The target was a putative ABC transport system ATP-binding protein from Microbacterium.

Target sequence: MTTSLITARGITRAYRSPAGAQTVVLDDVDLEIEAGSFTCLTGPSGSGKSTLLHCLSGLDRPDRGRVRFDGVDLGELDDRRASRLRRERMGFVFQHADFLDELSVGENVLLPVLARRGAAARGTRRWVDALFERLGVGHVRDSRPAALSGGERQRAGICRALVNRPDVVFADEPTGALHRDAADAVVELFAELHRGGTTVVLVTHDPVVAERAGTRHHLLDGRLDAVR

Starting nanobody (VHH), numbered sequentially along the chain: AVQLQASGGGFVQPGGSLRLSCAASGFTSDDYLLGWFRQAPGKEREFVSAILDDGDSAYYADSVKGRFTISRDNSKNTVYLQMNSLRAEDTATYYCAAIRIPWTTSPSIRIYWGQGTQVTVSS

Predicted complex (target, then binder):
């Protein structure tokens, strides 16, 4: 039994500028993500939102502090085990979905299944079929990625993020390149995932998107506001 | 650096068999799939088969399913393609590939190509 899926304690991250000055992007950040929650990180451009999301998922290592995922300290994993954890337990949605043009859309969506260590999840075919239908991209499954609209690419990218039935989906500005109608549809999809029990962690600067989350945190100058 | 060396191509009669191999180095197996693509003259390179690093899960293009078998020897980091019941339309240059799966913000998906090996099936 766990009370939190992700715990972050004292997360500090800094980068050196080209001039050699050190810029602190995250400064002693504490955060807990409850299993099944829909959490949104907001803040101005350059406030550290994406850096925090990357630290929470193990895509980036903080300079100080500790992140635990389901009780496992991410800092104690070597690169191979960290990659396996992300592959098996996490889904990622980025502002611009990236695909291999040499593969069909369906093949691109299946890549995380093919890369998963151990036995493939049972029922994968039916789950993938259901994802394509639910996200409205079944008609382009056999197409090359170049044939897709921006909205279709983003929905196919969400299919890929969900194919391994992750415990958490991290979304970094998932609607930032979409017009309003497409953006609203994607946000509703994340709300549906949350209602189905999937943990969602979403970074956005759009307050309309942020209002859909059950928990919101504002990041300013590398620190989280105490928001309730 | 990712390096891929494919071998085993040749000339074969229809209905015959060939076994291709590809030795791979310079990457972690958890981040890469190994697989095969082919390119016939005047056509686009197309996917043939890929296998997970665990050796148990394989994926095949419809055109080769049932005739081709992919396998992997993790101790040698080598992938094999057993091609049975070969047909004239299987004539192509076959390429071994390593596909990096994106779990990072950048770079996303990457594909690394080995040199091709020619398979010719006489009519």
């Amino acid at each position: 039994m766990t009370t939190s899926l992700i715990t972050a304690r004292g997360i500090t991250r800094a980068y050196r500028s080209p001039a050699g000055a050190q810029t602190v992007v995250l400064d002693d950040v504490d955060l807990e993500i409850e299993a099944g929650s829909f959490t949104c990180l907001t803040g101005p451009s350059g406030s550290g939102k994406s850096t925090l999301l990357h630290c929470l998922s193990g895509l980036d290592r903080p300079d100080r502090g500790r992140v635990r995922f389901d009780g496992v300290d991410l800092g104690e994993l070597d690169d191979r085990r960290a990659s396996r954890l992300r592959r098996e337990r996490m889904g990622f949605v980025f502002q611009h979905a990236d695909f291999l043009d040499e593969l069909s859309v369906g093949e691109n969506v299946l890549l995380p299944v093919l890369a998963r260590r151990g036995a493939a999840a049972r029922g994968t075919r039916r789950w993938v079929d259901a994802l394509f239908e639910r996200l409205g991209v079944g008609h382009v499954r056999d197409s090359r990625p170049a044939a897709l609209s921006g909205g279709e690419r983003q929905r196919a990218g969400i299919c890929r993020a969900l194919v391994n039935r992750p415990d958490v989906v991290f979304a970094d500005e998932p609607t930032g390149a979409l017009h309003r109608d497409a953006a609203d549809a994607v946000v509703e999809l994340f709300a549906e995932l949350h209602r189905g029990g999937t943990t969602v962690v979403l970074v956005t600067h759009d307050p309309v998107v942020a209002e859909r989350a059950g928990t919101r945190h504002h990041l300013l100058d590398g620190r989280l506001d105490a928001v309730r | 650096a990712v390096q891929l060396q494919a071998s085993g191509g040749g000339f074969v009669q229809p209905g015959g068999s060939l076994r291709l191999s590809c030795a791979a180095s310079g990457f972690t197996s958890d981040d890469y799939l190994l697989g095969w693509f082919r390119q016939a003259p005047g056509k686009e390179r197309e996917f043939v088969s890929a296998i997970l690093d665990d050796g148990d899960s394989a994926y095949y293009a419809d055109s080769v399913k049932g005739r081709f078998t992919i396998s992997r020897d993790n101790s040698k980091n080598t992938v094999y393609l057993q091609m049975n019941s070969l047909r004239a339309e299987d004539t192509a240059t076959y390429y071994c590939a390593a596909i990096r799966i994106p779990w990072t913000t950048s770079p996303s998906i990457r594909i690394y190509w080995g040199q091709g090996t020619q398979v010719t099936v006489s009519s």

All structures and binding effects described here were computed rather than measured.

## Candidate 1

D30R+Y59F changed the starting binder's CDR1 aspartate, which formed salt bridges with target R80 and R87, and a CDR2 tyrosine lying against target E107, L110 and L114. Following these edits, predicted binding was weaker, and the starting design was retained. R30 sat near target R80, suggesting charge repulsion, while F59 kept only the L114 contact. Either edit could have contributed.

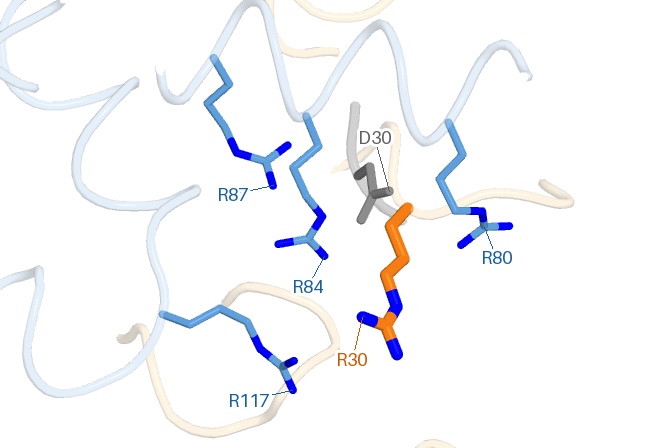
D30R near target R80, R84, R87 and R117, with the old side chain gray, the new one orange and target residues blue. Here and below, any dashes link polar atoms that lie close in one sampled model; the text follows the consensus of the predictions, so the two can differ.

## Candidate 2

D30S+T105S replaced the same salt-bridging aspartate and a CDR3 threonine with no stable target contact. Predicted affinity improved, and this became the best design so far. S30 made no persistent contact, and S105 only grazed target R86. The D30 salt bridges thus appeared dispensable, although the contacts did not explain the gain.

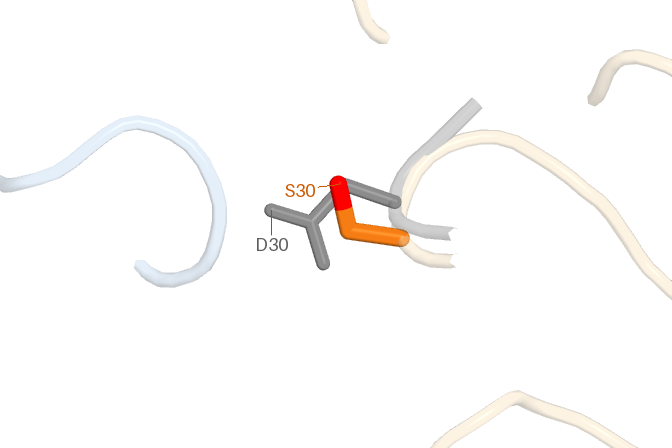
D30S, with the old binder overlaid on the new pose and no target residue near enough to draw.

## Candidate 3

D31I+S108D altered CDR1 and CDR3 residues that lightly touched target S83 and D98, respectively. The variant's computed affinity was far lower than that of the best design so far, and it was discarded. No reliable binding pose emerged. A carboxylate facing target D98 may have been repelled, and isoleucine could offer no side-chain hydrogen bond to target S83.

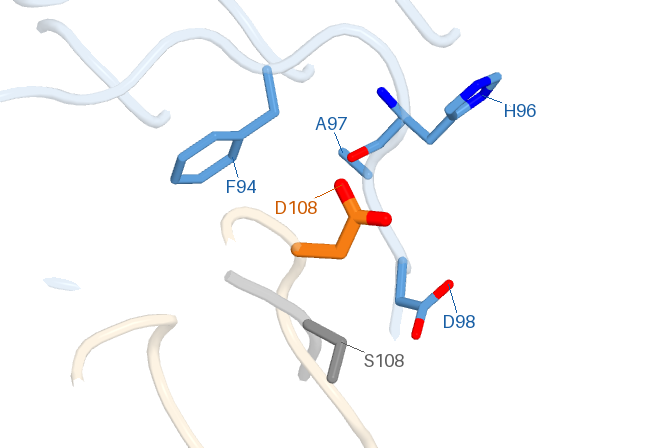
S108D with target F94, H96, A97 and D98.

## Candidate 4

L52S+D53E edited CDR2, where L52 rested on target A115 and D53 paired with target R80. This variant was predicted to bind more tightly than the best design so far and replaced it. S52 brushed target L114, and E53 preserved the salt bridge. Binder D31 gained a hydrogen bond to target S83 and binder Y59 reached target L110, while binder I109 left target F99. The smaller residue at 52 or the longer acid may have let the loops settle more favorably.

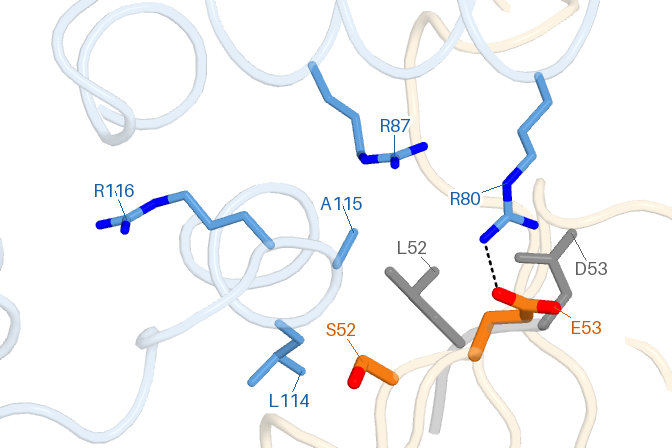
L52S+D53E with target R80, R87, L114, A115 and R116.

## Candidate 5

D54Q+Y59I, also in CDR2, replaced the salt-bridge partner of target R117 and a ring contacting target L110 and L114. After these edits, modelled binding was about the same, and neither was adopted. Q54 had no lasting contact, whereas I59 kept both leucines. A new salt bridge between binder E53 and target R87 may have offset the lost one.

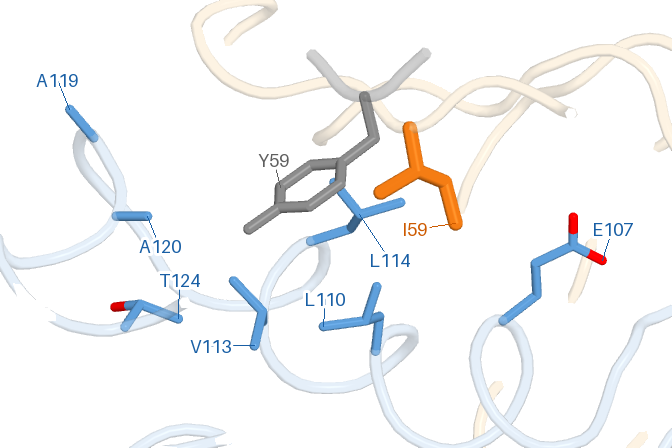
Y59I among target residues including E107, L110, V113 and L114.

## Candidate 6

S52D+I109Y changed the CDR2 serine beside target L114 and a CDR3 isoleucine contacting target D98 and L100. Predicted affinity worsened, so the edits were dropped. D52 made no stable contact. Y109 kept the backbone hydrogen bond to target D98 and also reached L111 and R160, but binder I101 lost target R87 and A115. The larger ring may have displaced its loop, or the acid may have suited its nonpolar surroundings poorly.

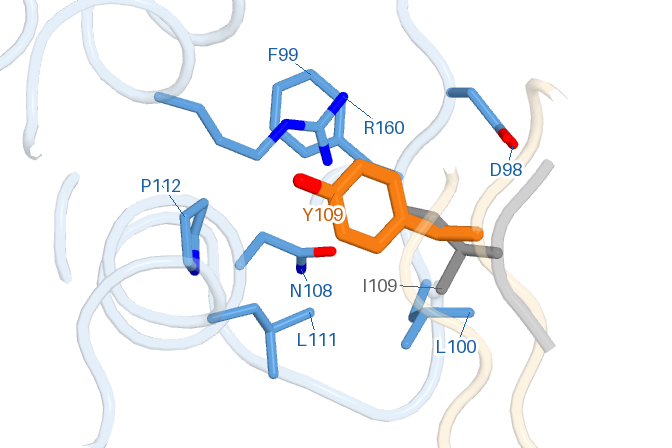
I109Y among target residues including D98, L100, L111 and R160.

## Candidate 7

D54T+A58L replaced the CDR2 aspartate paired with target R117 and a nearby alanine lacking regular contact. The variant's affinity was computed to be higher, making it the best design so far. T54 and L58 only skimmed target R117 and L114, respectively. However, binder D56 now hydrogen-bonded to the target G118 backbone, and binder S57 lay against target L114. The benefit was plausibly indirect, through the seating of CDR2.

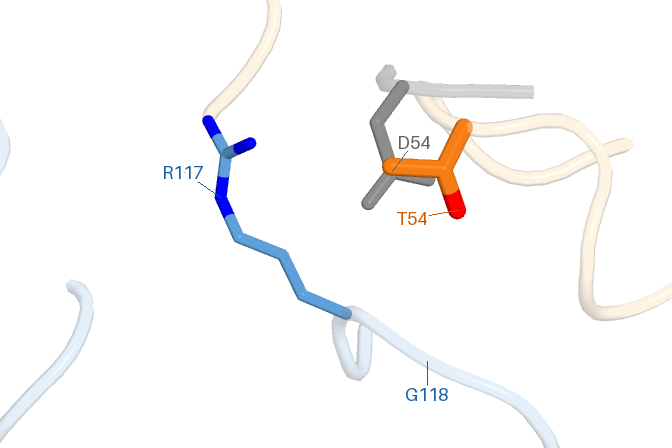
D54T with target R117 and G118.

## Candidate 8

T104D+I111L edited CDR3, where T104 made backbone hydrogen bonds with target S83 and R86, and I111 contacted target L100. This variant was expected to bind less tightly than the best design so far and was set aside. Binder L111 kept target L100 and added E102, but D104 merely grazed target L59. Binder W103 lost target R160 and A161, and binder P107 lost target F94, suggesting that the loop had been unseated, perhaps by the new charge.

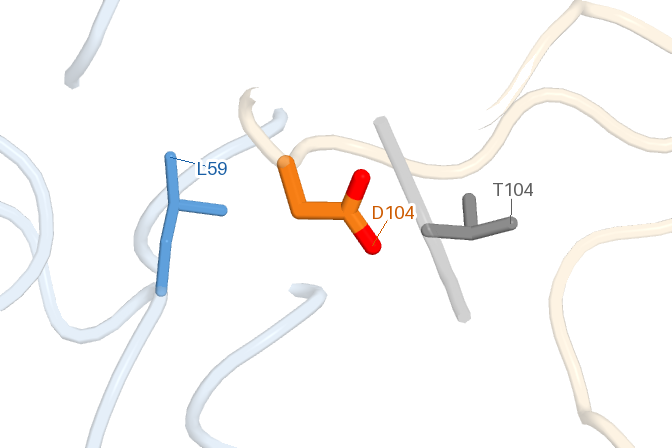
T104D near target L59, with the old binder overlaid on the new pose.

## Candidate 9

L33N+W103Q replaced a CDR1 leucine touching target L114 and a CDR3 tryptophan nestled among target F92, P112, R160 and A161. Following these edits, predicted binding was far weaker, and neither was kept. N33 still met L114, but Q103 held no stable contact, losing even the backbone hydrogen bond to target R86. Removing the large indole from a mostly nonpolar pocket was the likelier cause, though it was not tested separately.

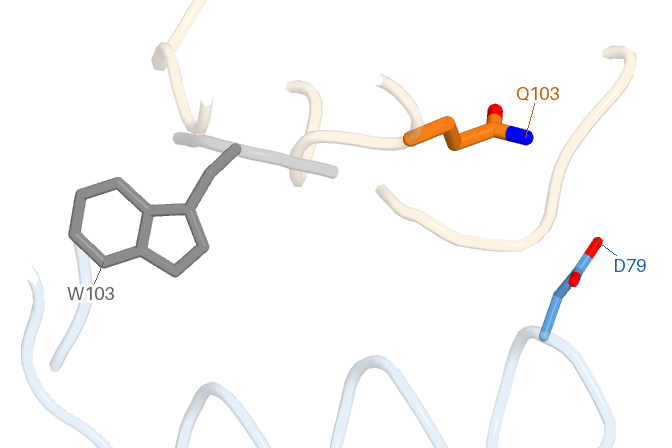
W103Q near target D79, with the old binder overlaid on the new pose.

## Candidate 10

I99N+I109Y changed two CDR3 isoleucines. Both contacted target L111, and I109 also lay along target D98, F99 and L100. Predicted affinity fell sharply, and the pair was rejected. The binder could not be placed with confidence. A polar amide and a bulky phenol probably matched this hydrophobic patch less well than the aliphatic side chains had.

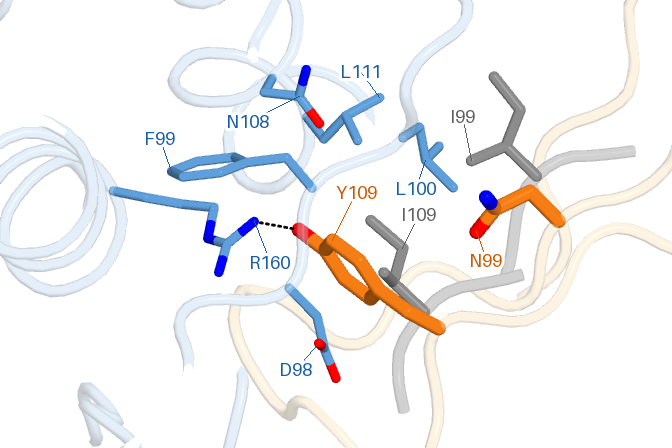
I99N+I109Y with target D98, F99, L100, N108, L111 and R160.

## Candidate 11

T54D+L58T altered CDR2 residues in glancing contact with target R117 and L114, respectively. The variant's modelled affinity seemed about equal to that of the best design so far, which stayed in place. T58 still grazed L114. D54 lay against R117 and hydrogen-bonded to the target G118 backbone, while binder D56 lost that bond. One aspartate apparently stood in for the other.

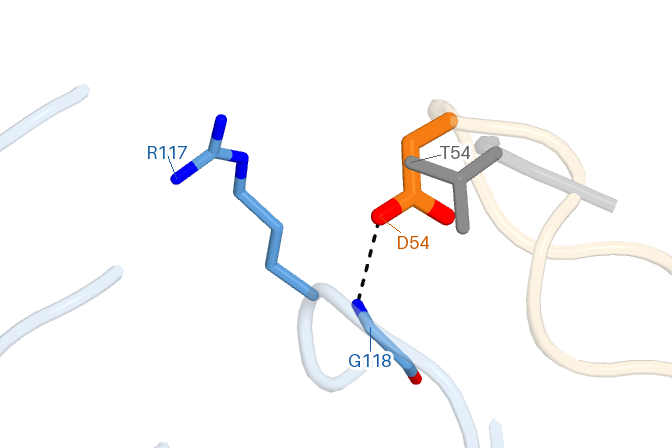
T54D with target R117 and G118.

## Candidate 12

S52T+S108Y enlarged CDR2 and CDR3 serines that brushed target L114 and D98, respectively. This variant was predicted to bind less tightly than the best design so far and was not retained. T52 lightly touched target L114 and A115, and Y108 gained no firmer contact. Binder D56 lost target G118, and binder I99 lost target L111. Extra bulk at either site may have shifted neighboring residues.

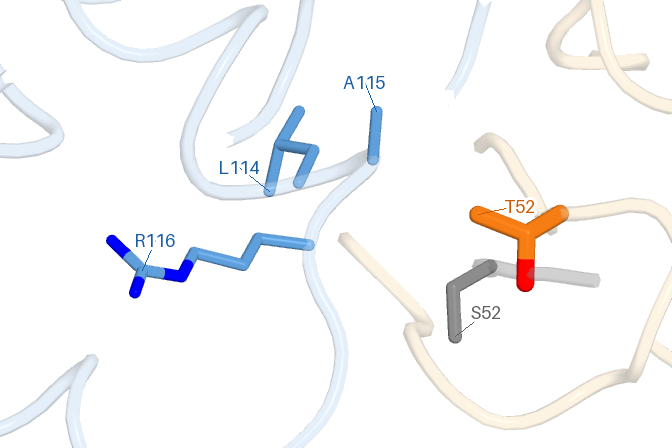
S52T with target L114, A115 and R116.

## Candidate 13

T54D+I111A changed the CDR2 threonine bordering target R117 and the CDR3 isoleucine resting on target L100. With these edits, computed binding was weaker, and both were dropped. The new residues kept those partners, but binder D56 and Y59 lost hydrogen bonds to target G118 and E107. Because T54D had been tolerated in candidate 11, reduced hydrophobic coverage by alanine was the more likely cause.

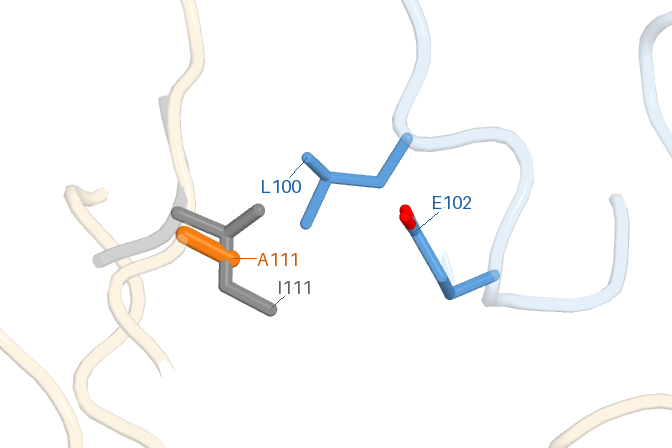
I111A with target L100 and E102.

## Candidate 14

S52T+S105R replaced the CDR2 serine grazing target L114 and a CDR3 serine grazing target S83 and R86. Predicted affinity worsened greatly, leaving the best design so far unchanged. T52 rested on target A115. R105 formed a salt bridge with target D79 but approached target R61, and binder T104 lost its backbone bond to R86. The decline exceeded that of candidate 12, which shared S52T, suggesting a penalty from arginine's size or charge.

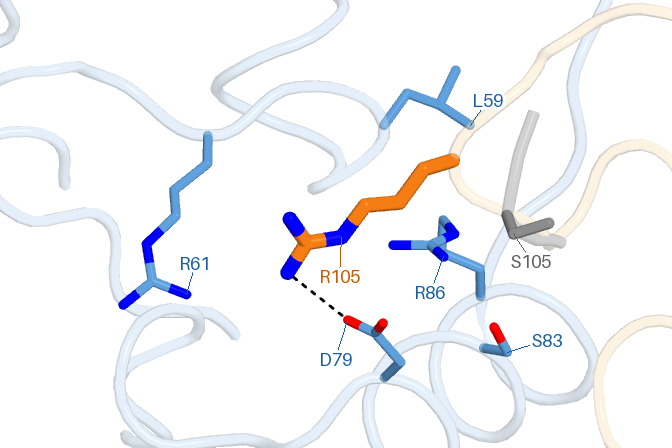
S105R with target L59, R61, D79, S83 and R86.

## Candidate 15

I99R+T104D placed charges in CDR3, at residues that had contacted target L111 and made backbone hydrogen bonds with target S83 and R86, respectively. The variant's predicted affinity was far below that of the best design so far, and it was discarded. No dependable pose was obtained. As in candidates 10 and 8, a polar residue at 99 or an acid at 104 may have disturbed the loop's fit.

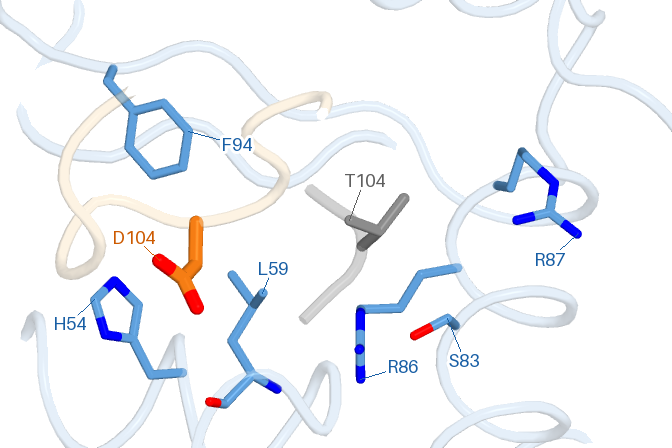
T104D near target residues including L59, S83, R86 and F94, with the variant overlaid on the earlier design's pose.

## Candidate 16

E53Y+P107N replaced a CDR2 glutamate, by then without a stable partner, and a CDR3 proline lying against target F94. This variant was expected to bind less tightly than the best design so far and was not adopted. Y53 found no partner, N107 only brushed target L59, and binder W103 lost target R160 and A161. Proline's rigidity and nonpolar ring had probably helped position the loop.

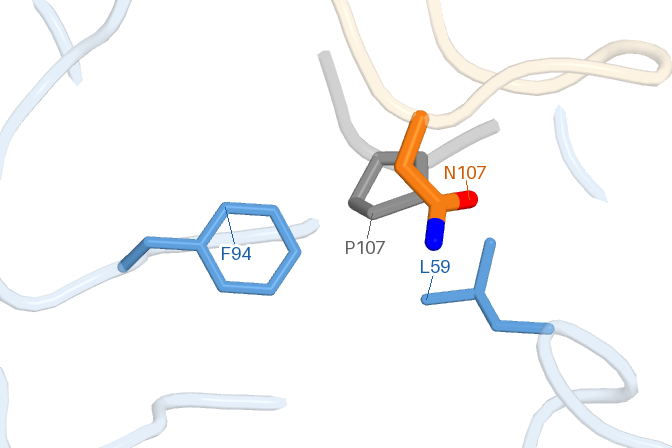
P107N with target L59 and F94.

## Final design and target preferences

The best design overall was candidate 7, carrying D30S+L52S+D53E+D54T+A58L+T105S. It was predicted to bind far better than the starting nanobody, with a confidently modelled interface.

Final sequence: AVQLQASGGGFVQPGGSLRLSCAASGFTSSDYLLGWFRQAPGKEREFVSAISETGDSLYYADSVKGRFTISRDNSKNTVYLQMNSLRAEDTATYYCAAIRIPWTSSPSIRIYWGQGTQVTVSS

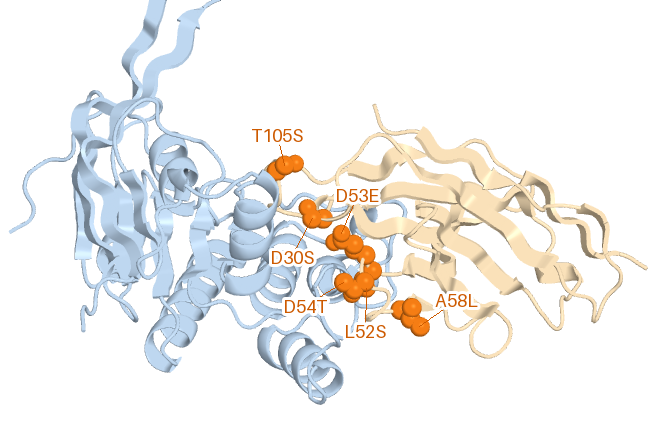
The final complex, with the target pale blue, the binder pale orange and side chains differing from the start as orange spheres.

The predictions favored a hydrophobic CDR3 core, although paired edits left individual contributions uncertain. This meant a large aromatic at binder 103 against target F92, P112, R160 and A161, proline at 107 against target F94, and isoleucines at 99, 109 and 111 over the patch around target L100 and L111. Binder T104 supplied backbone hydrogen bonds to target S83 and R86. Around this core, binder L33, S57 and Y59 covered target L114, and binder D31 and D56 hydrogen-bonded to target S83 and G118. The unedited framework added F37, F47 and W113 along target E102 and L103, and a salt bridge from E44 to target R144.

Small, neutral serines were favored at binder 30, 52, 105 and 108, whereas 54 and 58 tolerated several side chains. The predictions argued against polar replacements at 99, 103 or 107, tyrosine at 109, alanine at 111, aspartate at 52, 104 or 108, and arginine at 30 or 105, where the target already presented positive charge.